# A minibinder for a chagasin domain protein

The target is a proteinase inhibitor I42 chagasin domain-containing protein from Streptomycetaceae.

Target sequence: MTDDDGARRVDIVHRPGDPPSEALRVRVGDEIAVTLHGSPAYGWTPVEVTEGPLAVVEAHATEGTVHATFRATAAGVAGLRSTSSFRGDRFGPRTRLWRLQVHVDQS

Starting binder sequence: SLEDADLSIPEYIRAIRLLLRYALRKSPGDKLAKRYKRRYRVIAREARKSSAYREDLKQLFQDVIRHIRRKQ

The two are predicted to dock like this:
């Protein structure tokens, strides 16, 4: 593979109590590593690419905390999304939406 | 604003209890308030034993306040 171009990794960490939305600017070839920390009573769904030029590199979840890494594959605007819900109540109201808008510039 | 307050565990427990009592007196058939009451019973019991549940109480508090405001 790749990588003499100085591609970067951006770590995004969301903890209970943090604001529900963020924005980020990266370049083609960068990786975005997302961690959404769950709490004892609430957990996150897998991080979904809602639009734009992000490819999943890796994703996993442990006890309501989700981890996912994406690579920016082309210039454009991308979106990532997850929702938080009360554990053990799969039909109950969702309680938080996490969203990240990603602006990908040419390298 | 009020839902952004940063309270102690006992303060969250008391506040949520009072808000849910108010909501259910005003609207006894409020299914969403009943669902929040079930969550409250679980979270409050655990939060008395562990401070790890403090943010869960805060989240429930915000949800209950927003629900009450939405119903006016």
């Amino acid at each position: 593979m790749t990588d003499d171009d100085g591609a970067r990794r951006v770590d995004i960490v969301h903890r209970p109590g943090d604001p529900p939305s963020e924005a980020l600017r990266v370049r083609v070839g960068d990786e975005i590593a997302v961690t959404l920390h769950g709490s004892p009573a609430y957990g996150w769904t897998p991080v979904e690419v809602t639009e734009g030029p992000l490819a999943v590199v890796e994703a996993h979840a442990t006890e309501g905390t989700v981890h996912a890494t994406f690579r920016a594959t082309a210039a454009g605007v991308a979106g990532l999304r997850s929702t938080s819900s009360f554990r053990g109540d799969r039909f109950g109201p969702r309680t938080r939406l996490w969203r990240l808008q990603v602006h990908v510039d040419q390298s | 604003s009020l839902e952004d307050a940063d309270l102690s565990i006992p303060e969250y427990i008391r506040a949520i209890r009072l808000l849910l009592r108010y909501a259910l007196r005003k609207s006894p058939g409020d299914k969403l308030a009943k669902r929040y009451k079930r969550r409250y019973r679980v979270i409050a019991r655990e939060a008395r034993k562990s401070s790890a549940y403090r943010e869960d109480l805060k989240q429930l508090f915000q949800d209950v306040i927003r629900h009450i405001r939405r119903k006016q």

All structures and effects on binding described here are computed with a model, not measured.

## Polar contacts of binder helices 2 and 3

R39L/D56L in the binder, when compared with the starting design, produces looser predicted binding. In the starting design, binder R39 forms a salt bridge with target D89 and a hydrogen bond to the backbone of target P93. Binder D56 hydrogen-bonds to target S39 and the backbone of target A41. A leucine side chain can make none of these bonds, which may be why the variant has no reliable placement on the target. The starting design remains the running best.

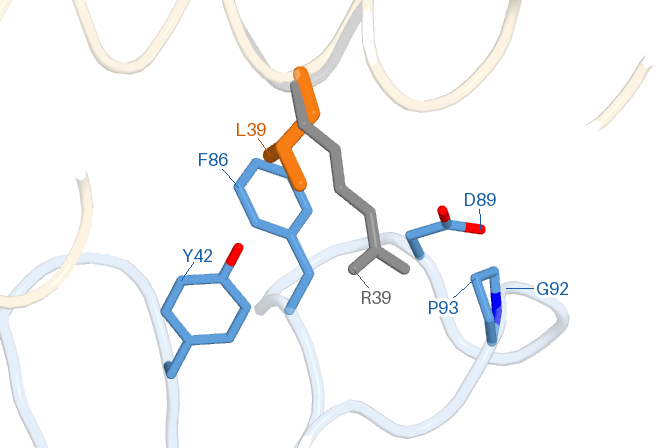
R39L near target F86, D89 and P93, with the variant laid onto the earlier pose, the old side chain in gray, the new one in orange and target residues in blue. Dashes in these pictures mark polar contacts in a single prediction; the description keeps to bonds found in a majority of the models.

With D56I/D63I in place, the binder is predicted to underperform the running best. Binder D63 normally hydrogen-bonds to target T95 and pairs with the positive charge of target R96. Isoleucine offers neither interaction, nor can it supply the hydrogen bonds of binder D56. The modelled complex is again uncertain. Losing binder D56 is common to both variants so far, but neither isolates its effect.

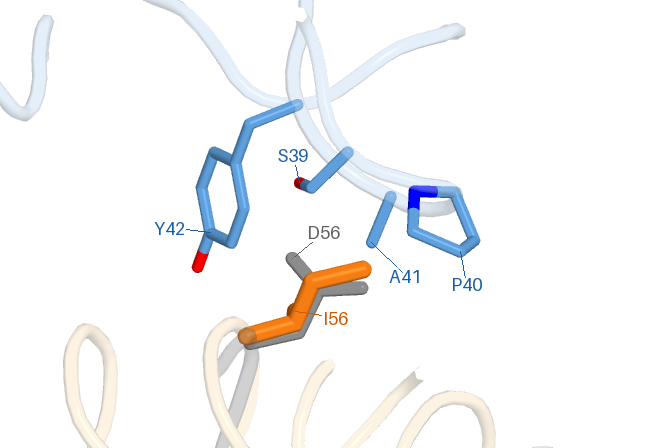
D56I beside target S39, P40, A41 and Y42, with the variant laid onto the earlier pose.

R39K/Q59V probably impairs binding, according to the prediction. Lysine keeps the charge of binder R39 but lacks its flat guanidinium group, which donates hydrogen bonds in several directions. Valine is shorter than binder Q59, which rests against target Y42, T95 and R96. Either difference could matter, and the predicted arrangement is too unsure to tell them apart.

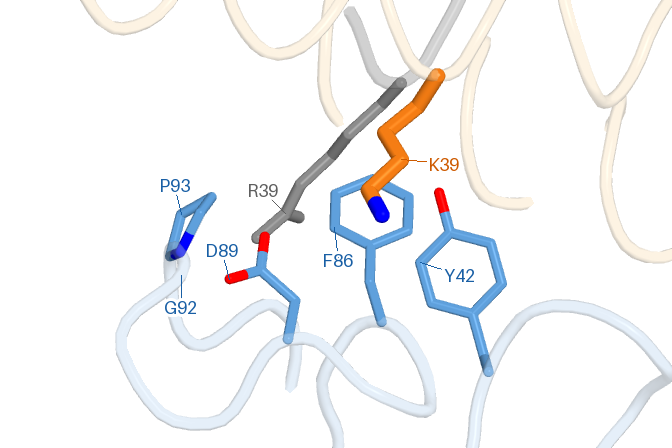
R39K with target Y42, F86, D89 and P93.

## Around target S84 and D89

Q59R in the binder produces much tighter predicted binding than the running best. Like glutamine, the arginine lies against target Y42 and R96, but it also hydrogen-bonds to both the side chain and the backbone of target S84. Binder Y36 and D63 gain contact with target R94 as well. The longer reach to the target's strand seems to outweigh the cost of placing a positive charge near target R96. Q59R is carried forward.

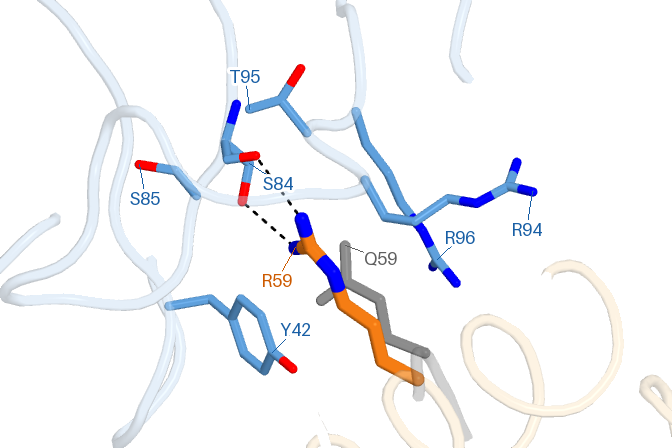
Q59R among target Y42, S84, R94 and R96.

With R35V in place, the binder outperforms the running best in the model. Valine gives up the salt bridge to target D89 while staying against target P93, and binder L32 picks up contact with target R94. An exposed salt bridge can be worth little, because both charges are already well solvated, so a compact nonpolar group may be enough here. Other contacts are lost too, leaving the source of the gain unclear. R35V joins Q59R in the running best.

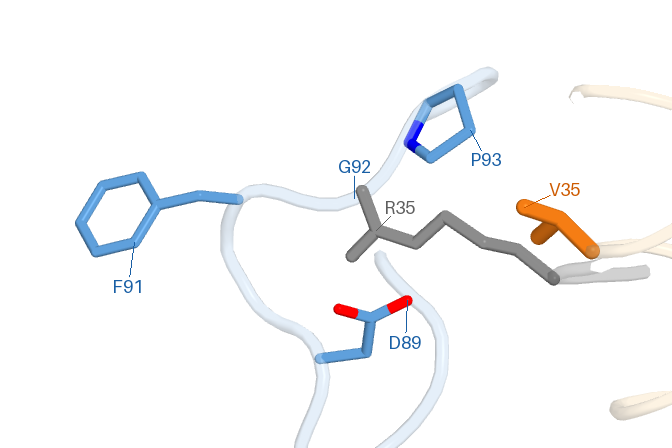
R35V beside target D89, F91, G92 and P93.

R39Y is expected to impair binding. Tyrosine keeps the contact with target F86, but trades the salt bridge to target D89 for a hydrogen bond and drops the bond to the backbone of target P93. On the neighbouring helix, binder R59 loses its hydrogen bonds to target S84. The cost may therefore come partly from how the ring fits among its present neighbours, with effects that spread across the interface. The variant is set aside.

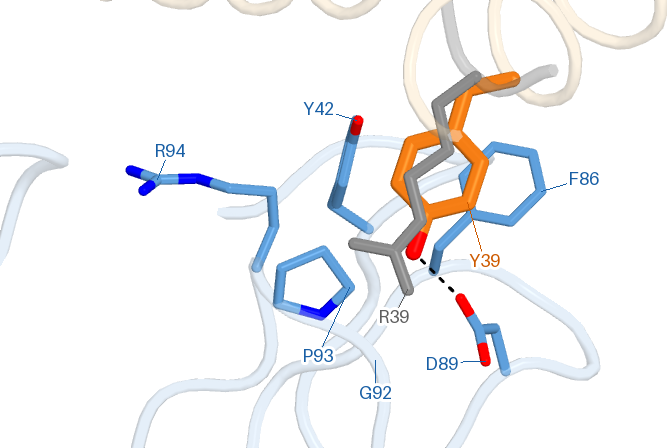
R39Y with target F86, D89, P93 and R94.

The reversal R59Q, when compared with the running best, produces much looser computed binding. Glutamine still touches target Y42 and R96 and even hydrogen-bonds to the side chain of target S84, but the bond to that residue's backbone is gone. Binder L32 and Y36 also lose touch with target R94. This supports the idea that arginine's reach to the backbone helps seat the binder, and binder R59 stays.

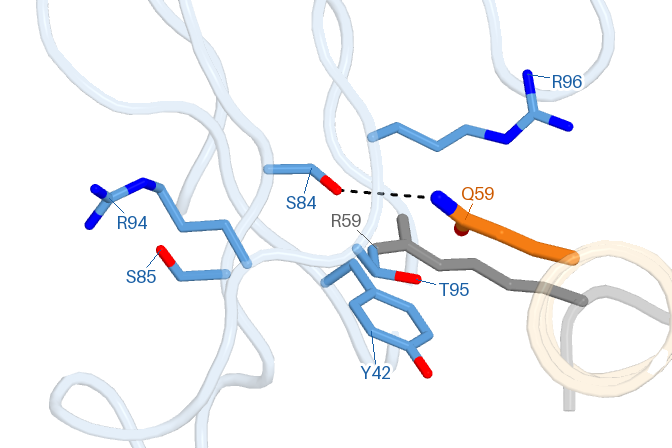
R59Q among target Y42, S84, R94 and R96.

## The rim and the patch around target A41 and F86

With H67T in place, the binder is predicted to match the running best. The histidine has no consistent partner on the target, and threonine only grazes target R94. Binder Y36 gains a hydrogen bond to that same arginine without any evident benefit. Binder position 67 appears too peripheral for this change to count, and histidine is retained.

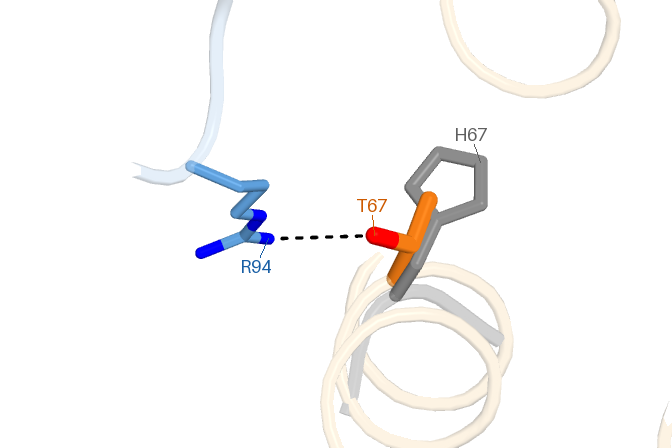
H67T near target R94.

I43Y/Q62V probably impairs binding severely, as modelled. Binder I43 fits against target A41, Y42 and F86, while binder Q62 hydrogen-bonds to target R96. The variant finds no dependable binding position. Tyrosine may be too bulky for that nonpolar patch, and valine cannot make the hydrogen bond, but the share of each change is unknown.

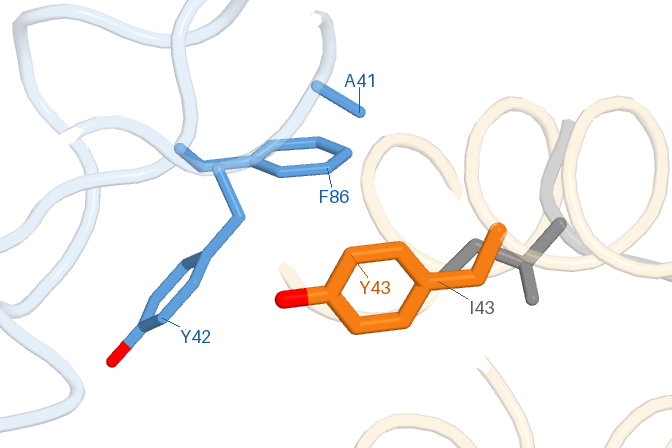
I43Y with target A41, Y42 and F86.

V35Y/I43E in the binder produces far looser predicted binding than the running best. A large ring replaces the valine beside target P93, and a negative charge replaces the isoleucine facing target A41, Y42 and F86. Burying a carboxylate without a partner is generally costly. That is a plausible cause here, although the changes come together and the resulting complex is too uncertain to inspect.

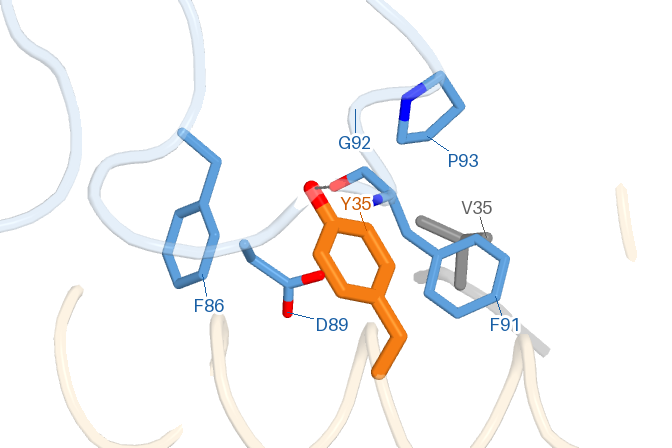
V35Y near target F86, D89, F91 and P93.

With A52P in place, the binder is expected to underperform the running best. Alanine and proline both merely brush target P40, so the contacts do not explain the loss. Proline restricts the backbone and lacks an amide hydrogen, which could disturb this part of binder helix 3.

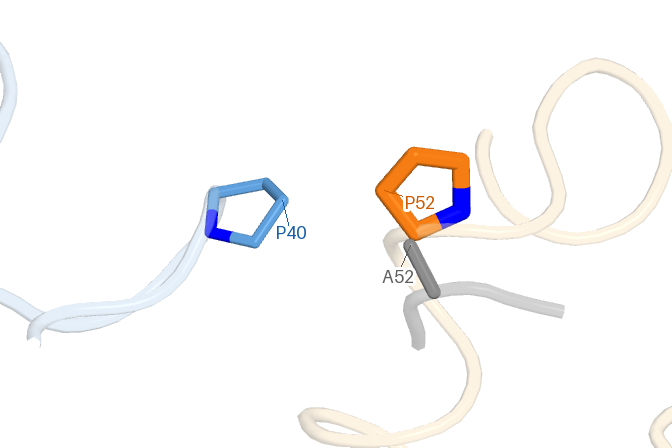
A52P beside target P40.

R39Y/V42F is predicted to improve binding. Binder Y39 lies against target F86 and P93, without arginine's salt bridge to target D89. Binder F42 keeps valine's contact with target F86 and extends to target R87. Binder R59 holds on to target S84, although binder Q62 loses its hydrogen bond to target R96.

R39Y alone does worse on this same background, so adding V42F is what reverses the result, perhaps because the two rings fit around target F86 together. Whether V42F would help without the tyrosine is untested. Both changes enter the running best.

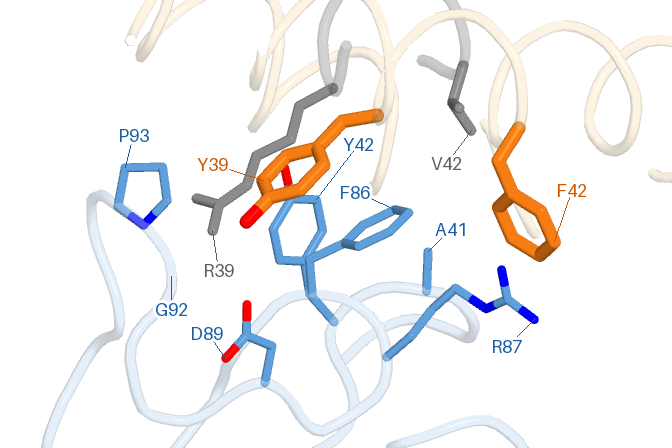
R39Y/V42F with target Y42, F86, R87, D89 and P93.

## The loops at target P93 and P16

Y36T in the binder, when compared with the running best, produces looser modelled binding. Tyrosine rests on target P93, whereas the shorter threonine makes no lasting contact. Binder D56 also loses its hydrogen bond to the backbone of target Y42. New polar contacts, including a salt bridge from binder D63 to target R96, do not make up the difference. Aromatic rings often sit well against proline, and that may be the tyrosine's contribution.

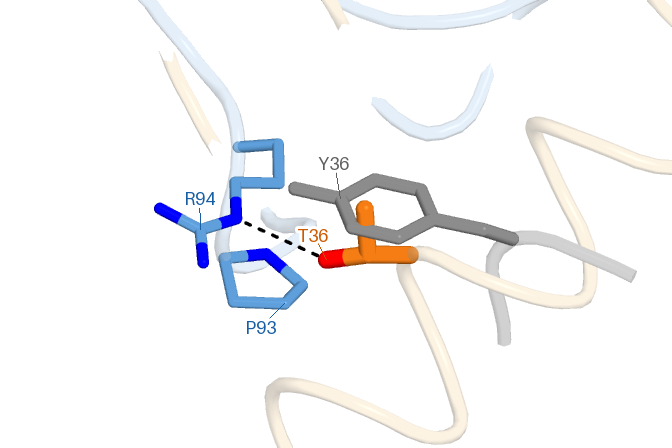
Y36T beside target P93 and R94.

With E55R in place, the binder falls far short of the running best in the prediction. Glutamate only skims target P16 and S39, and arginine finds no regular partner. Such light contacts hardly explain so large a loss. The effect may be indirect, since binder A52 loses its packing against target P40 and binder D56 loses its bond to the backbone of target Y42.

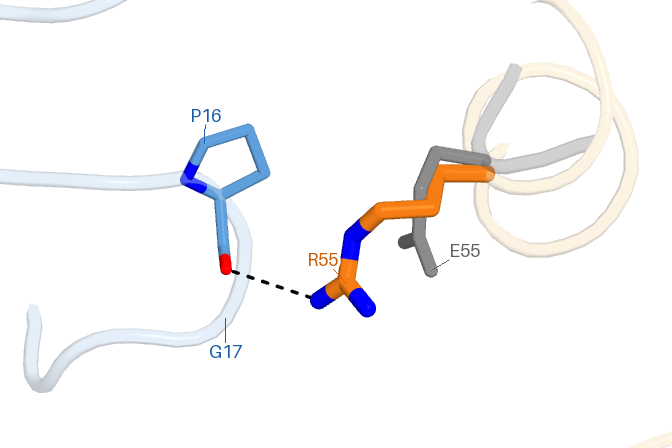
E55R near target P16 and G17, with the old binder laid onto the new pose.

V35R/Y36F probably makes no difference to predicted binding. The restored arginine regains its salt bridge with target D89 and touches target G92 and P93. Phenylalanine meets target P93 more lightly than tyrosine does, and binder F42 loses contact with target R87. Gains and losses may cancel, or valine's earlier advantage may depend on its surroundings. The running best keeps V35 and Y36.

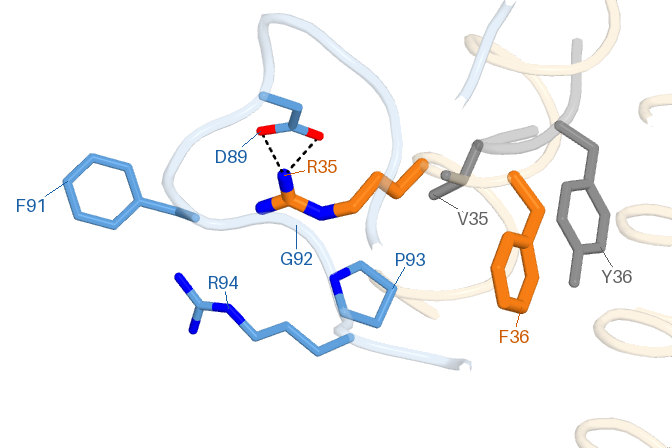
V35R/Y36F with target D89, G92, P93 and R94.

## Around the target loop from S39 to Y42

Y53F/R59M in the binder produces much looser predicted binding than the running best. Binder F53 keeps tyrosine's contact with target P40 but not with target A41. Binder M59 still lies against target Y42 and R96 and makes a backbone hydrogen bond with the latter, but the bonds to target S84 and R94 disappear and the binder shifts. Losing arginine is a likely contributor, given the R59Q result, though Y53F may add to the cost.

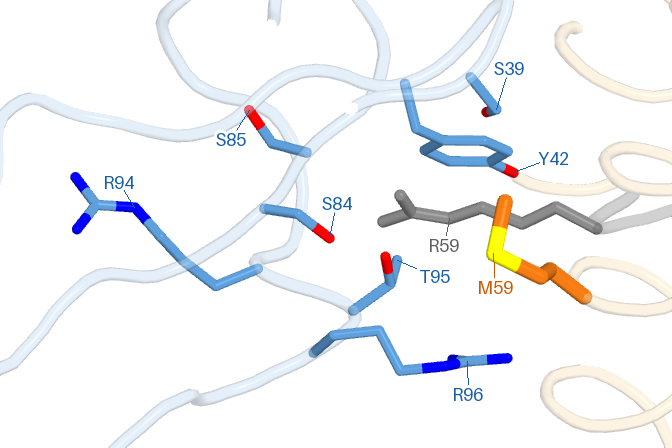
R59M among target Y42, S84, R94 and R96.

With Y39S/D56P in place, the binder is computed to underperform the running best by a wide margin. Binder D56 normally hydrogen-bonds to target S39 and the backbone of target A41 and Y42, while proline has no stable contact. The binder's new serine leaves the tyrosine's site at target F86 and P93 and bonds to the backbone of target V56. The whole binder sits differently, plausibly because it has lost both a polar anchor and an aromatic contact.

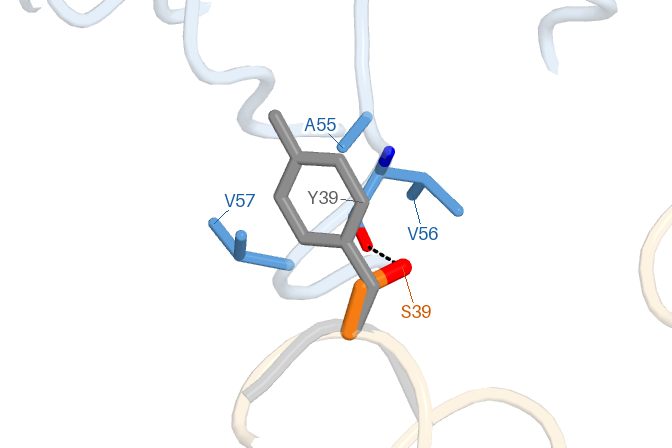
Y39S near target A55, V56 and V57, with the old binder laid onto the new pose.

L32F/F42I is expected to impair binding. Binder position 32 exchanges target P93 for target D89, and binder position 42 exchanges target F86 and R87 for target P40. Binder V35 also loses contact with target P93, as does binder I43 with target Y42. Both changes keep the side chains nonpolar, which suggests that shape matters at one or both positions.

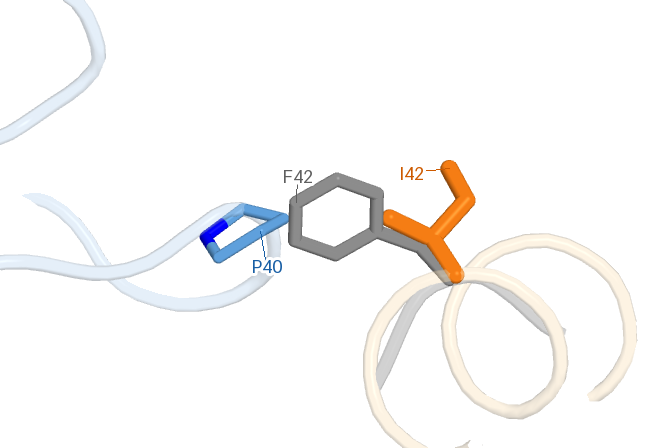
F42I beside target P40, with the old binder laid onto the new pose.

E55N in the binder, when compared with the running best, produces looser predicted binding. Asparagine keeps a glancing contact with target S39 but none with target P16. Packing is also lost between binder A52 and target P40, and between binder R66 and target R94. Together with E55R, this suggests a preference for negative charge here, since removing it costs less than reversing it. No direct charged partner accounts for that trend.

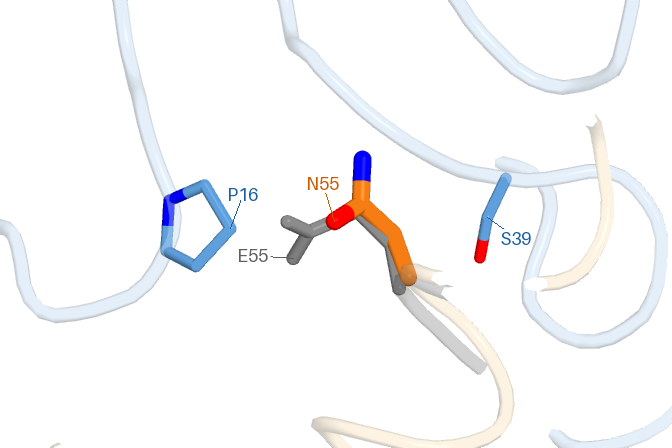
E55N near target P16 and S39.

## The interface as a whole

The best design overall carries R35V/R39Y/V42F/Q59R. It is predicted to bind far better than the starting design, and its interface is modelled with confidence.

Final binder sequence: SLEDADLSIPEYIRAIRLLLRYALRKSPGDKLAKVYKRYYRFIAREARKSSAYREDLKRLFQDVIRHIRRKQ

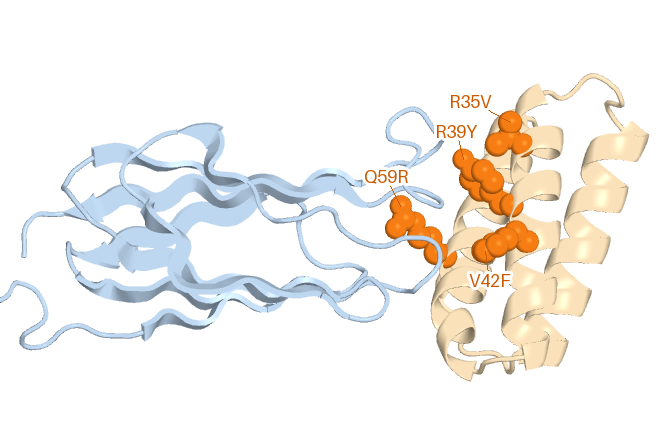
The whole final complex, with the target in pale blue, the binder in pale orange and the side chains that differ from the start as orange spheres.

On binder helix 3, the predictions favor polar side chains that reach the target's backbone. The clearest case is arginine at position 59, which lies against target Y42 and R96 and hydrogen-bonds to target S84 and R94. Aspartate at binder position 56 appears to anchor the target loop from S39 to Y42, although it is only ever replaced alongside another change. Nearby, the favored binder keeps A52 and Y53 against target P40, with glutamate at position 55.

On binder helix 2, the predictions favor a well-fitted nonpolar and aromatic face. Binder I43 covers target A41, Y42 and F86, and binder Y39 paired with F42 meets target F86. Binder L32, V35 and Y36 gather around target P93, with some latitude at positions 35 and 36, where arginine and phenylalanine together do about as well.

In the binder, the predictions argue against glutamine at 59, threonine at 36, proline at 52, arginine or asparagine at 55, and tyrosine at 39 while 42 is still valine. Less directly, the paired changes warn against a bulky or charged residue at 43 and a nonpolar one at 56.